Researcher: The target is a DUF1836 domain-containing protein from Lactobacillales.

Target sequence: MSESLNDWGQKIEVATLPRWDSLPDIDLYMDQVISLVTKYLAPIITTHDQALLTKSMVNNYVKLELVPAPVKKKYTRVHLAFLIAITLLKQVLTIPEIRTGIVYQGRVSGTHEAYNLFCDAQEHALKIIGRQAQGLETSGLFSEKIASNDFIVTAATASLAAKLLTQKNVQLAEVSDILKDNPPAPTTKVKAKTADKEKKETAHHDN

Starting binder sequence: NSGFPPDSEEFVEYSKSFISFLFRSLKYLGGKVTLEELKEAIRRNFEPKEAEAIFSNPELRKFIDDLIEEHLREQ

Predicted structure:
């Protein structure tokens, strides 16, 4: 059963990510790490039949040096922070791009501050697209000049927000099998609007 | 904050793991890593009390020096 665009928008607008100081300050086993990351990201990323994070993914990220190695199979909030960011960024960036971006931002700000900056930027972008989904007034994703040190994090988080809005709208179009049974509307007003749309859609069809 | 007491074996092992990660990250981005750059990365990525504990711990100081020495030898 599909959630309406407005209802989805209300949830996305207020979605939050745990900041550094809110992450559990205890050692964790891999299953606990996966469970926590999945729980934290559930309000943001909707999956149907795919796990957001698996044991093999975590092991791969350690092997590729995206996250620190665990000690005696124990993980910490440092690992949670990296895995939250990687799991979100993987939606819009390649693994090498994520590594470069994480390392760059960590060098500029330190890991704790880089993580909190990422969370702030992601929530800001989600608020904007959530309000768009509700038909409410909002700023643009790039309404202010981006400081050069923050360009990667700001652009990546805006990209993810835009992707989520796109995916939600595609999902809603797909569940509308009734639209396939509706005959084409030949009216002149609809054709005038449709001609403008069809010029874009004809480019889509010619693609 | 690692959540480990600074005088524990767990803190030492955690610190080695994370310091190694910081070192490899700096190497990945710029290739050449100086001792001062690694120390600054430690200051930025550990809480102040933890960074003080690391720089005061002979085993961790040696670990840091060895990472840099081996790195310079590879140059």
């Amino acid at each position: 059963m599909s959630e309406s665009l407005n209802d989805w928008g209300q949830k996305i607008e207020v979605a939050t990510l745990p900041r550094w100081d809110s992450l559990p300050d205890i050692d964790l086993y891999m299953d606990q790490v996966i469970s926590l990351v999945t729980k934290y990201l559930a309000p943001i990323i909707t999956t149907h039949d795919q796990a957001l994070l698996t044991k093999s993914m975590v092991n791969n990220y350690v092997k590729l040096e995206l996250v620190p190695a665990p000690v005696k199979k124990k993980y910490t909030r440092v690992h949670l922070a990296f895995l939250i960011a990687i799991t979100l960024l993987k939606q819009v960036l390649t693994i090498p791009e994520i590594r470069t971006g994480i390392v760059y931002q960590g060098r500029v700000s330190g890991t704790h501050e880089a993580y909190n900056l990422f969370c702030d930027a992601q929530e800001h972008a989600l608020k904007i697209i959530g309000r768009q989904a509700q038909g409410l007034e909002t700023s643009g994703l790039f309404s202010e000049k981006i400081a050069s040190n923050d360009f990667i994090v700001t652009a990546a988080t805006a990209s993810l927000a835009a992707k989520l809005l796109t995916q939600k709208n595609v999902q809603l179009a797909e569940v509308s099998d009734i639209l396939k049974d509706n005959p084409p509307a030949p009216t002149t007003k609809v054709k005038a609007k449709t001609a403008d749309k069809e010029k874009k859609e004809t480019a889509h069809h010619d693609n | 904050n690692s959540g480990f007491p600074p005088d524990s074996e767990e803190f030492v092992e955690y610190s080695k793991s994370f310091i190694s990660f910081l070192f490899r990250s700096l190497k990945y981005l710029g290739g050449k890593v100086t001792l001062e750059e690694l120390k600054e990365a430690i200051r930025r990525n550990f809480e102040p009390k933890e960074a003080e504990a690391i720089f005061s711990n002979p085993e961790l100081r040696k670990f840091i020096d060895d990472l840099i020495e081996e790195h310079l030898r590879e140059q």

Modeller: All the structures and binding effects we discuss are computed predictions, not laboratory measurements.

Researcher: What happens with F21V in the binder?

Modeller: It ranks far worse, so the starting design remains the incumbent, our best so far. F21 sits in the binder's first helix, with its ring against target residues L66, V67, P68 and F82. The variant cannot be placed reliably on the target, so its contacts are unknown. Valine is also hydrophobic, but is probably too short to fill that space.

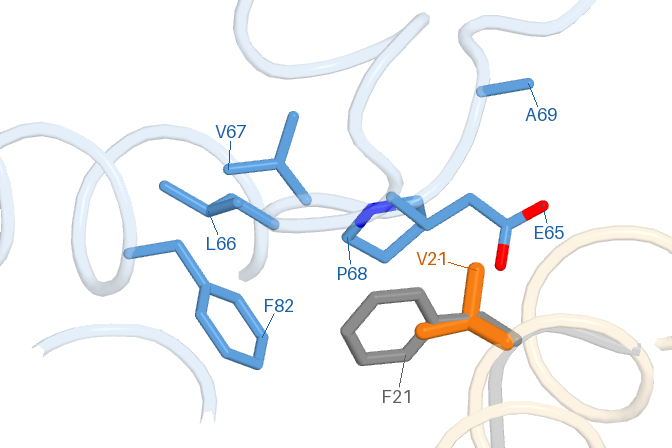
F21V is overlaid on the earlier design's pose, with the old side chain in gray, the new one in orange and target residues, including L66, V67, P68 and F82, in blue. These views use one predicted model apiece and draw its polar contacts as dashes; the text goes by what most predictions agree on, which may be fewer bonds.

Researcher: How does G3F/Y28E do?

Modeller: The pair is predicted to weaken binding and is dropped. In the binder's opening loop, F3 reaches target D27 and T76, where glycine only grazed target D25. In the first helix, E28 makes a salt bridge to target R99, but gives up tyrosine's packing on target R99 and T100 and its hydrogen bond to T100. That may be a poor trade, though either substitution could be responsible.

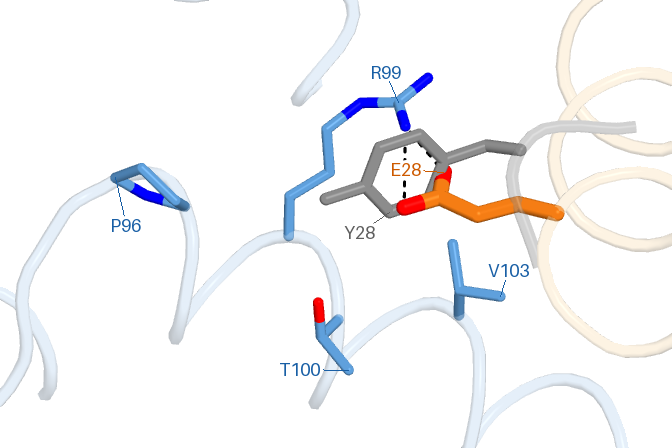
Y28E is shown with target residues P96, R99, T100 and V103.

Researcher: And E13H/E37I?

Modeller: That ranks far worse, leaving the incumbent in place. H13, in the first helix, rests more fully on target V71 than glutamate did. In the second helix, I37 cannot keep the salt bridge that E37 made with target R107, and the bridge from binder E47 to target R77 also disappears. Losing these charge pairs is a plausible cause, but the step does not separate the substitutions.

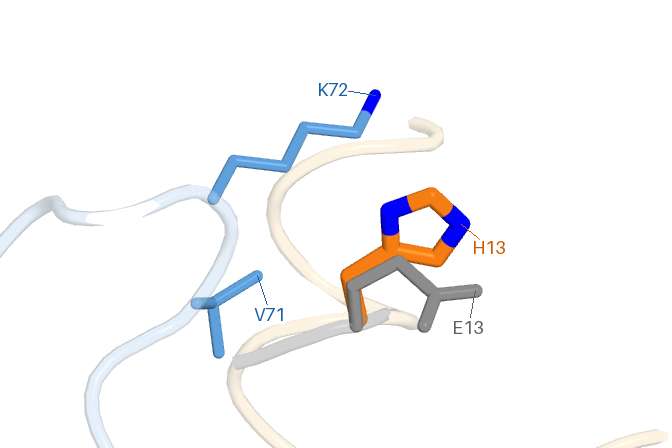
E13H appears beside target residues V71 and K72.

Researcher: What does F21Y do?

Modeller: The ranking is essentially unchanged, and F21 stays. Tyrosine preserves the ring's contacts with target L66, V67, P68 and F82, and adds a hydrogen bond to the L66 backbone without evident benefit. Taken with the valine result, this suggests that the patch mainly needs a large ring to cover it.

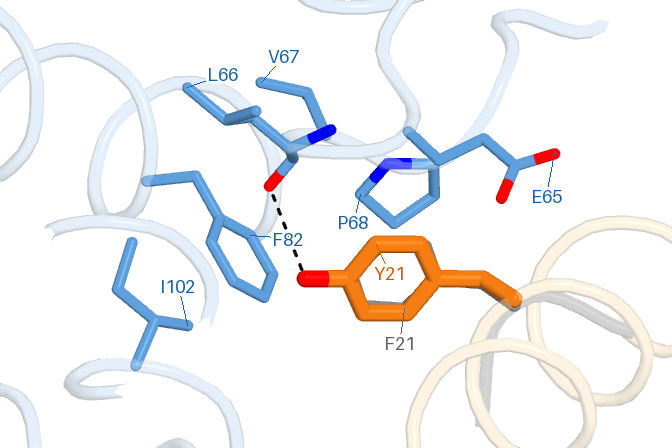
F21Y is shown among target residues including L66, V67, P68 and F82.

Researcher: How about E47Y?

Modeller: It ranks better and becomes the incumbent. This position, in the loop after the second helix, exchanges a salt bridge with target R77 for packing against target H112. Elsewhere, binder F4 settles against target D27, and binder E13 and Y14 against target V71. An aromatic ring is a good partner for histidine, although the gain may also come from those more distant adjustments.

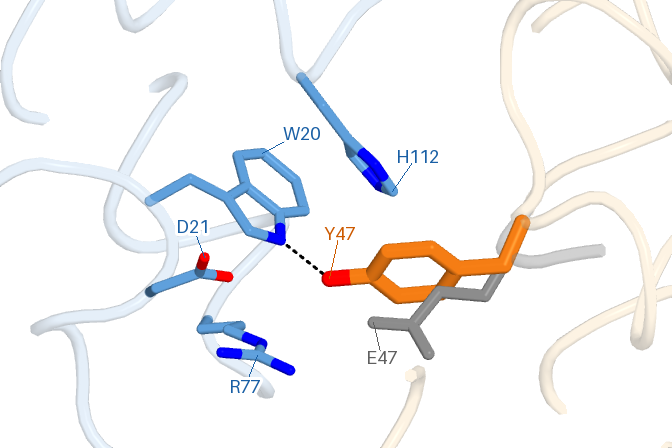
E47Y is shown with target residues W20, D21, R77 and H112.

Researcher: With Y47 in place, what comes of L26A/L72E?

Modeller: Binding is predicted to strengthen, so both substitutions are carried forward. L26, in the first helix, only brushed target R107, and alanine has no lasting contact there. Binder position 72, in the fourth helix, has none as either leucine or glutamate. New packing appears between binder S2 and target T76, and between binder Y14 and target D27, but contacts at the substituted sites do not explain the gain.

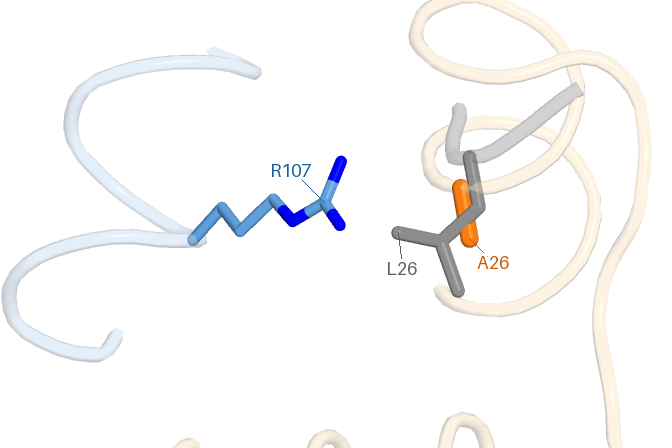
L26A appears beside target residue R107.

Researcher: What is the result of Y14E/F18I?

Modeller: This step is predicted to weaken binding greatly and is set aside. Both rings belong to the first helix. Y14 lay against target D27, V71 and T76 and hydrogen bonded to D27, while F18 covered target P68, V78 and T111. Their replacements hardly reach the target. Lost aromatic surface probably matters, and glutamate may also be repelled by target D27, but the blame cannot be divided.

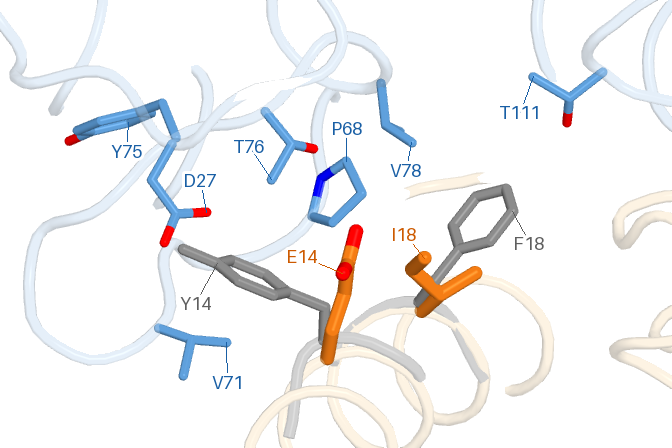
Y14E and F18I are shown with target residues including D27, P68, V71, T76, V78 and T111.

Researcher: Where does F21P/R44M land?

Modeller: It ranks far worse than the incumbent and is discarded, with no trustworthy bound arrangement to inspect. Proline removes the ring that rested on target L66, V67, P68 and F82, and may distort the first helix. In the second helix, methionine cannot donate the hydrogen bonds that R44 made to the backbone of target R107 and V108. Either loss could contribute.

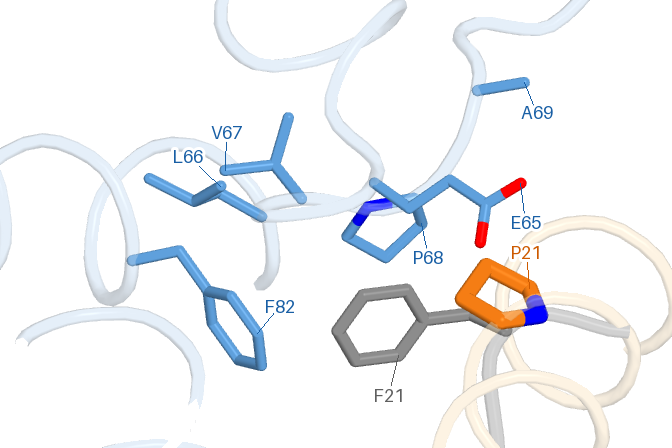
F21P is overlaid on the earlier design's pose near target residues including L66, V67, P68 and F82.

Researcher: What if Y47E puts the glutamate back?

Modeller: The reversal ranks far worse, so tyrosine stays. In the incumbent, Y47 leans on target H112 and hydrogen bonds to target D21. Glutamate only skims H112 and does not recover its earlier salt bridge with target R77. Binder S2 also loses target T76, and binder Y14 loses target D27. Both directions of this swap favor tyrosine, perhaps because it helps seat the wider interface.

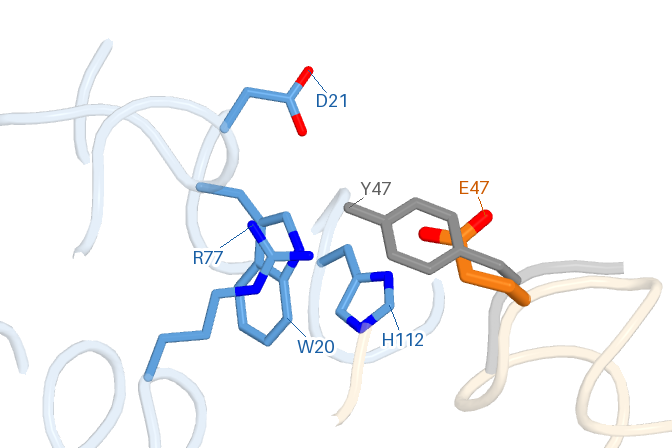
Y47E is shown with target residues W20, D21, R77 and H112.

Researcher: How does F4R compare?

Modeller: It ranks worse and is not kept. In the opening loop, arginine replaces phenylalanine's packing on target D27 with a salt bridge, and binder Y47 gains hydrogen bonds to target W20 and R77. However, binder N1 lets go of target H112, and binder S2 of target T76. The new polar contacts apparently do not make up for disturbing the loop.

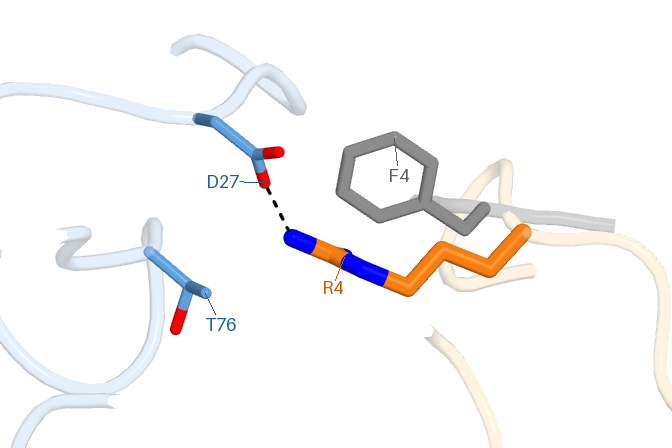
F4R appears with target residues D27 and T76.

Researcher: And E10K?

Modeller: This substitution is predicted to strengthen binding, and it joins the incumbent. E10, in the first helix, had no stable partner on the target. Lysine lies against target D27 and forms a salt bridge with it, while binder F4 keeps its place and picks up target I26. Matching the aspartate's charge seems to outweigh both the nearby positive charge of target K74 and a lost hydrogen bond from binder N1 to target H112.

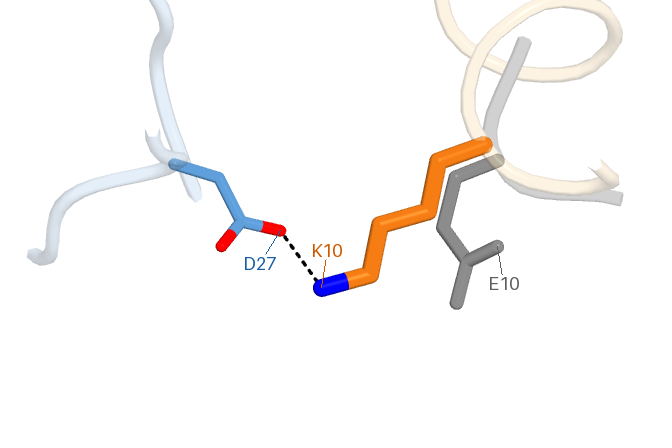
E10K is shown beside target residue D27.

Researcher: What follows from R24P?

Modeller: Predicted binding weakens, so R24 is retained. Proline still touches target E65, but cannot form arginine's salt bridge with it. Binder Y28 also loses its packing on target T100, and binder R44 its hydrogen bond to the backbone of target V108. The cost could reflect the missing charge, strain from a proline in the first helix, or both.

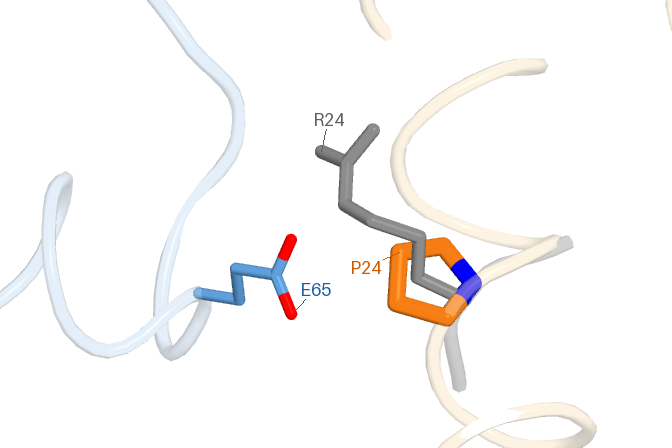
R24P appears next to target residue E65.

Researcher: What about K10L/L29V?

Modeller: Together they rank far worse, and neither is adopted. Leucine at position 10 loses the salt bridge to target D27 and finds no steady contact, while binder Y14 loses its hydrogen bond to the same aspartate. Further along the first helix, V29 still meets target V103, as leucine did. The contacts point toward position 10, though a cost from the shorter valine cannot be excluded.

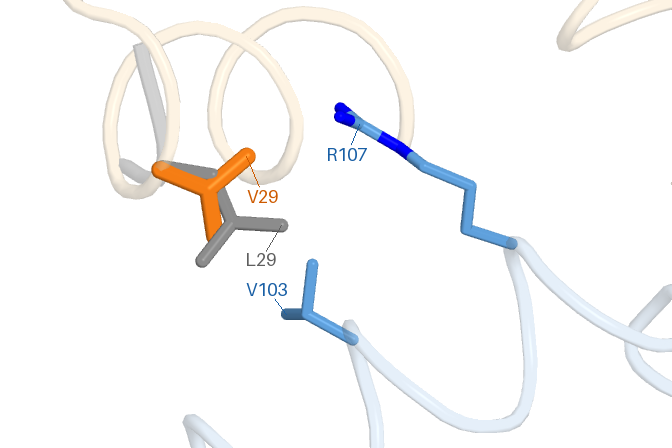
L29V is shown with target residues V103 and R107.

Researcher: How does N1Q/Y14F fare?

Modeller: It is predicted to weaken binding sharply, so the incumbent stands. At the binder's tip, Q1 keeps a backbone hydrogen bond with target R77 but loses asparagine's contacts with target W20 and H112. F14 still rests on target V71 and T76, but lacks the hydroxyl and no longer engages target D27. Both changes look conservative, yet each removes specific contacts, and their separate costs are unknown.

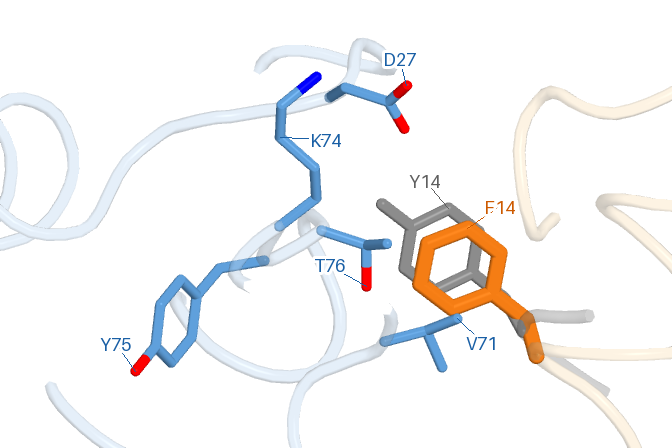
Y14F is shown among target residues including D27, V71 and T76.

Researcher: What does N1E/S2Q give?

Modeller: This step ranks worse and is left behind. N1 had backbone hydrogen bonds with target W20 and R77 and nestled against W20 and H112, while S2 rested on target T76. Now E1 only grazes target D21 and R77, and Q2 target D25 and R77. The salt bridge from binder E13 to target K72 goes too. The opening loop may fit best with the shorter, uncharged side chains.

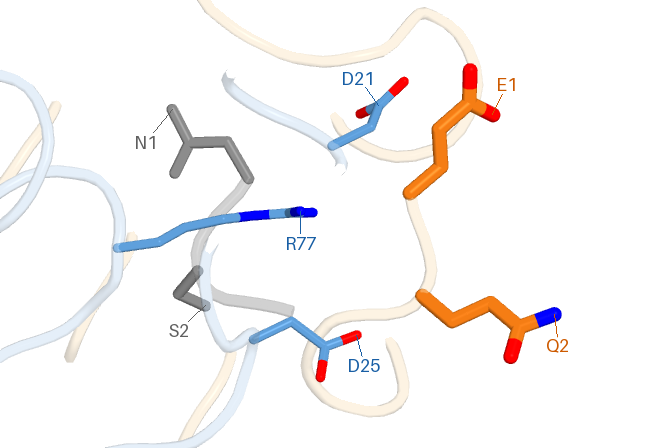
N1E and S2Q are shown near target residues D21, D25 and R77, with the old binder overlaid on the new pose.

Researcher: And S17I?

Modeller: It ranks far worse, so serine is kept. From the first helix, S17 hydrogen bonds to the backbone of target A69. Isoleucine replaces that bond with packing against target A69 and V71, and binder N1, S2 and F4 all lose some contact. Although binder Y47 gains hydrogen bonds, the result suggests that position 17 needs a small polar group more than extra hydrophobic bulk.

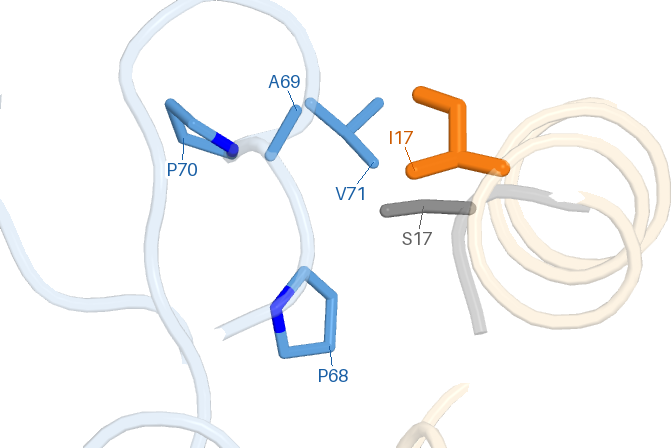
S17I appears with target residues P68, A69, P70 and V71.

Researcher: Which design is best overall?

Modeller: The one carrying E10K/L26A/E47Y/L72E. It ranks far better than the start, and its interface is predicted with confidence.

Its sequence is: NSGFPPDSEKFVEYSKSFISFLFRSAKYLGGKVTLEELKEAIRRNFYPKEAEAIFSNPELRKFIDDLIEEHEREQ

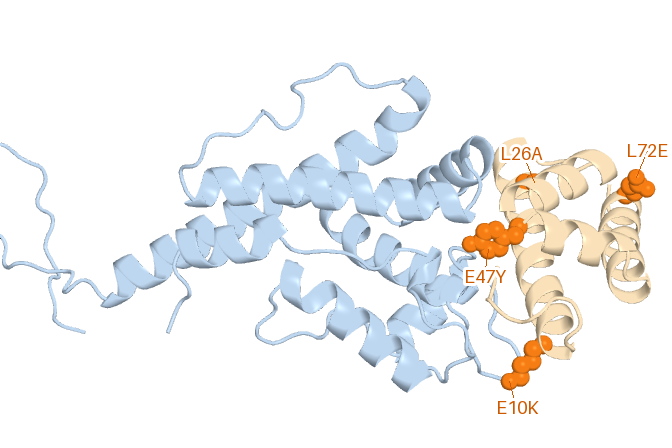
The whole final complex shows the target in pale blue and the binder in pale orange, with the side chains of E10K/L26A/E47Y/L72E as orange spheres.

Researcher: So what does this target want from a binder?

Modeller: The predictions favor an aromatic face on the binder's first helix. Position 21 takes phenylalanine or tyrosine over target L66, V67, P68 and F82. Binder Y14 and F18 extend that face, though they change only in paired steps. Among these rings, the small S17 is preferred for bonding to the backbone of target A69.

Around that core, the favored arrangement surrounds target D27 with a positive charge from binder K10, a hydroxyl from Y14 and packing from F4. It also pairs binder R24 with target E65, sets binder Y47 against target H112 and D21, and keeps N1 and S2 at the binder's tip. Paired steps give weaker support for retaining binder Y28 and E37, and A26 and E72 help as a pair for reasons that remain unclear.

The predictions argue against shrinking the interface rings, putting proline in the first helix or placing a bulky hydrophobic group at position 17. They also discourage judging a substitution by the contact it adds, since variants that trade ring packing for a salt bridge rank worse here.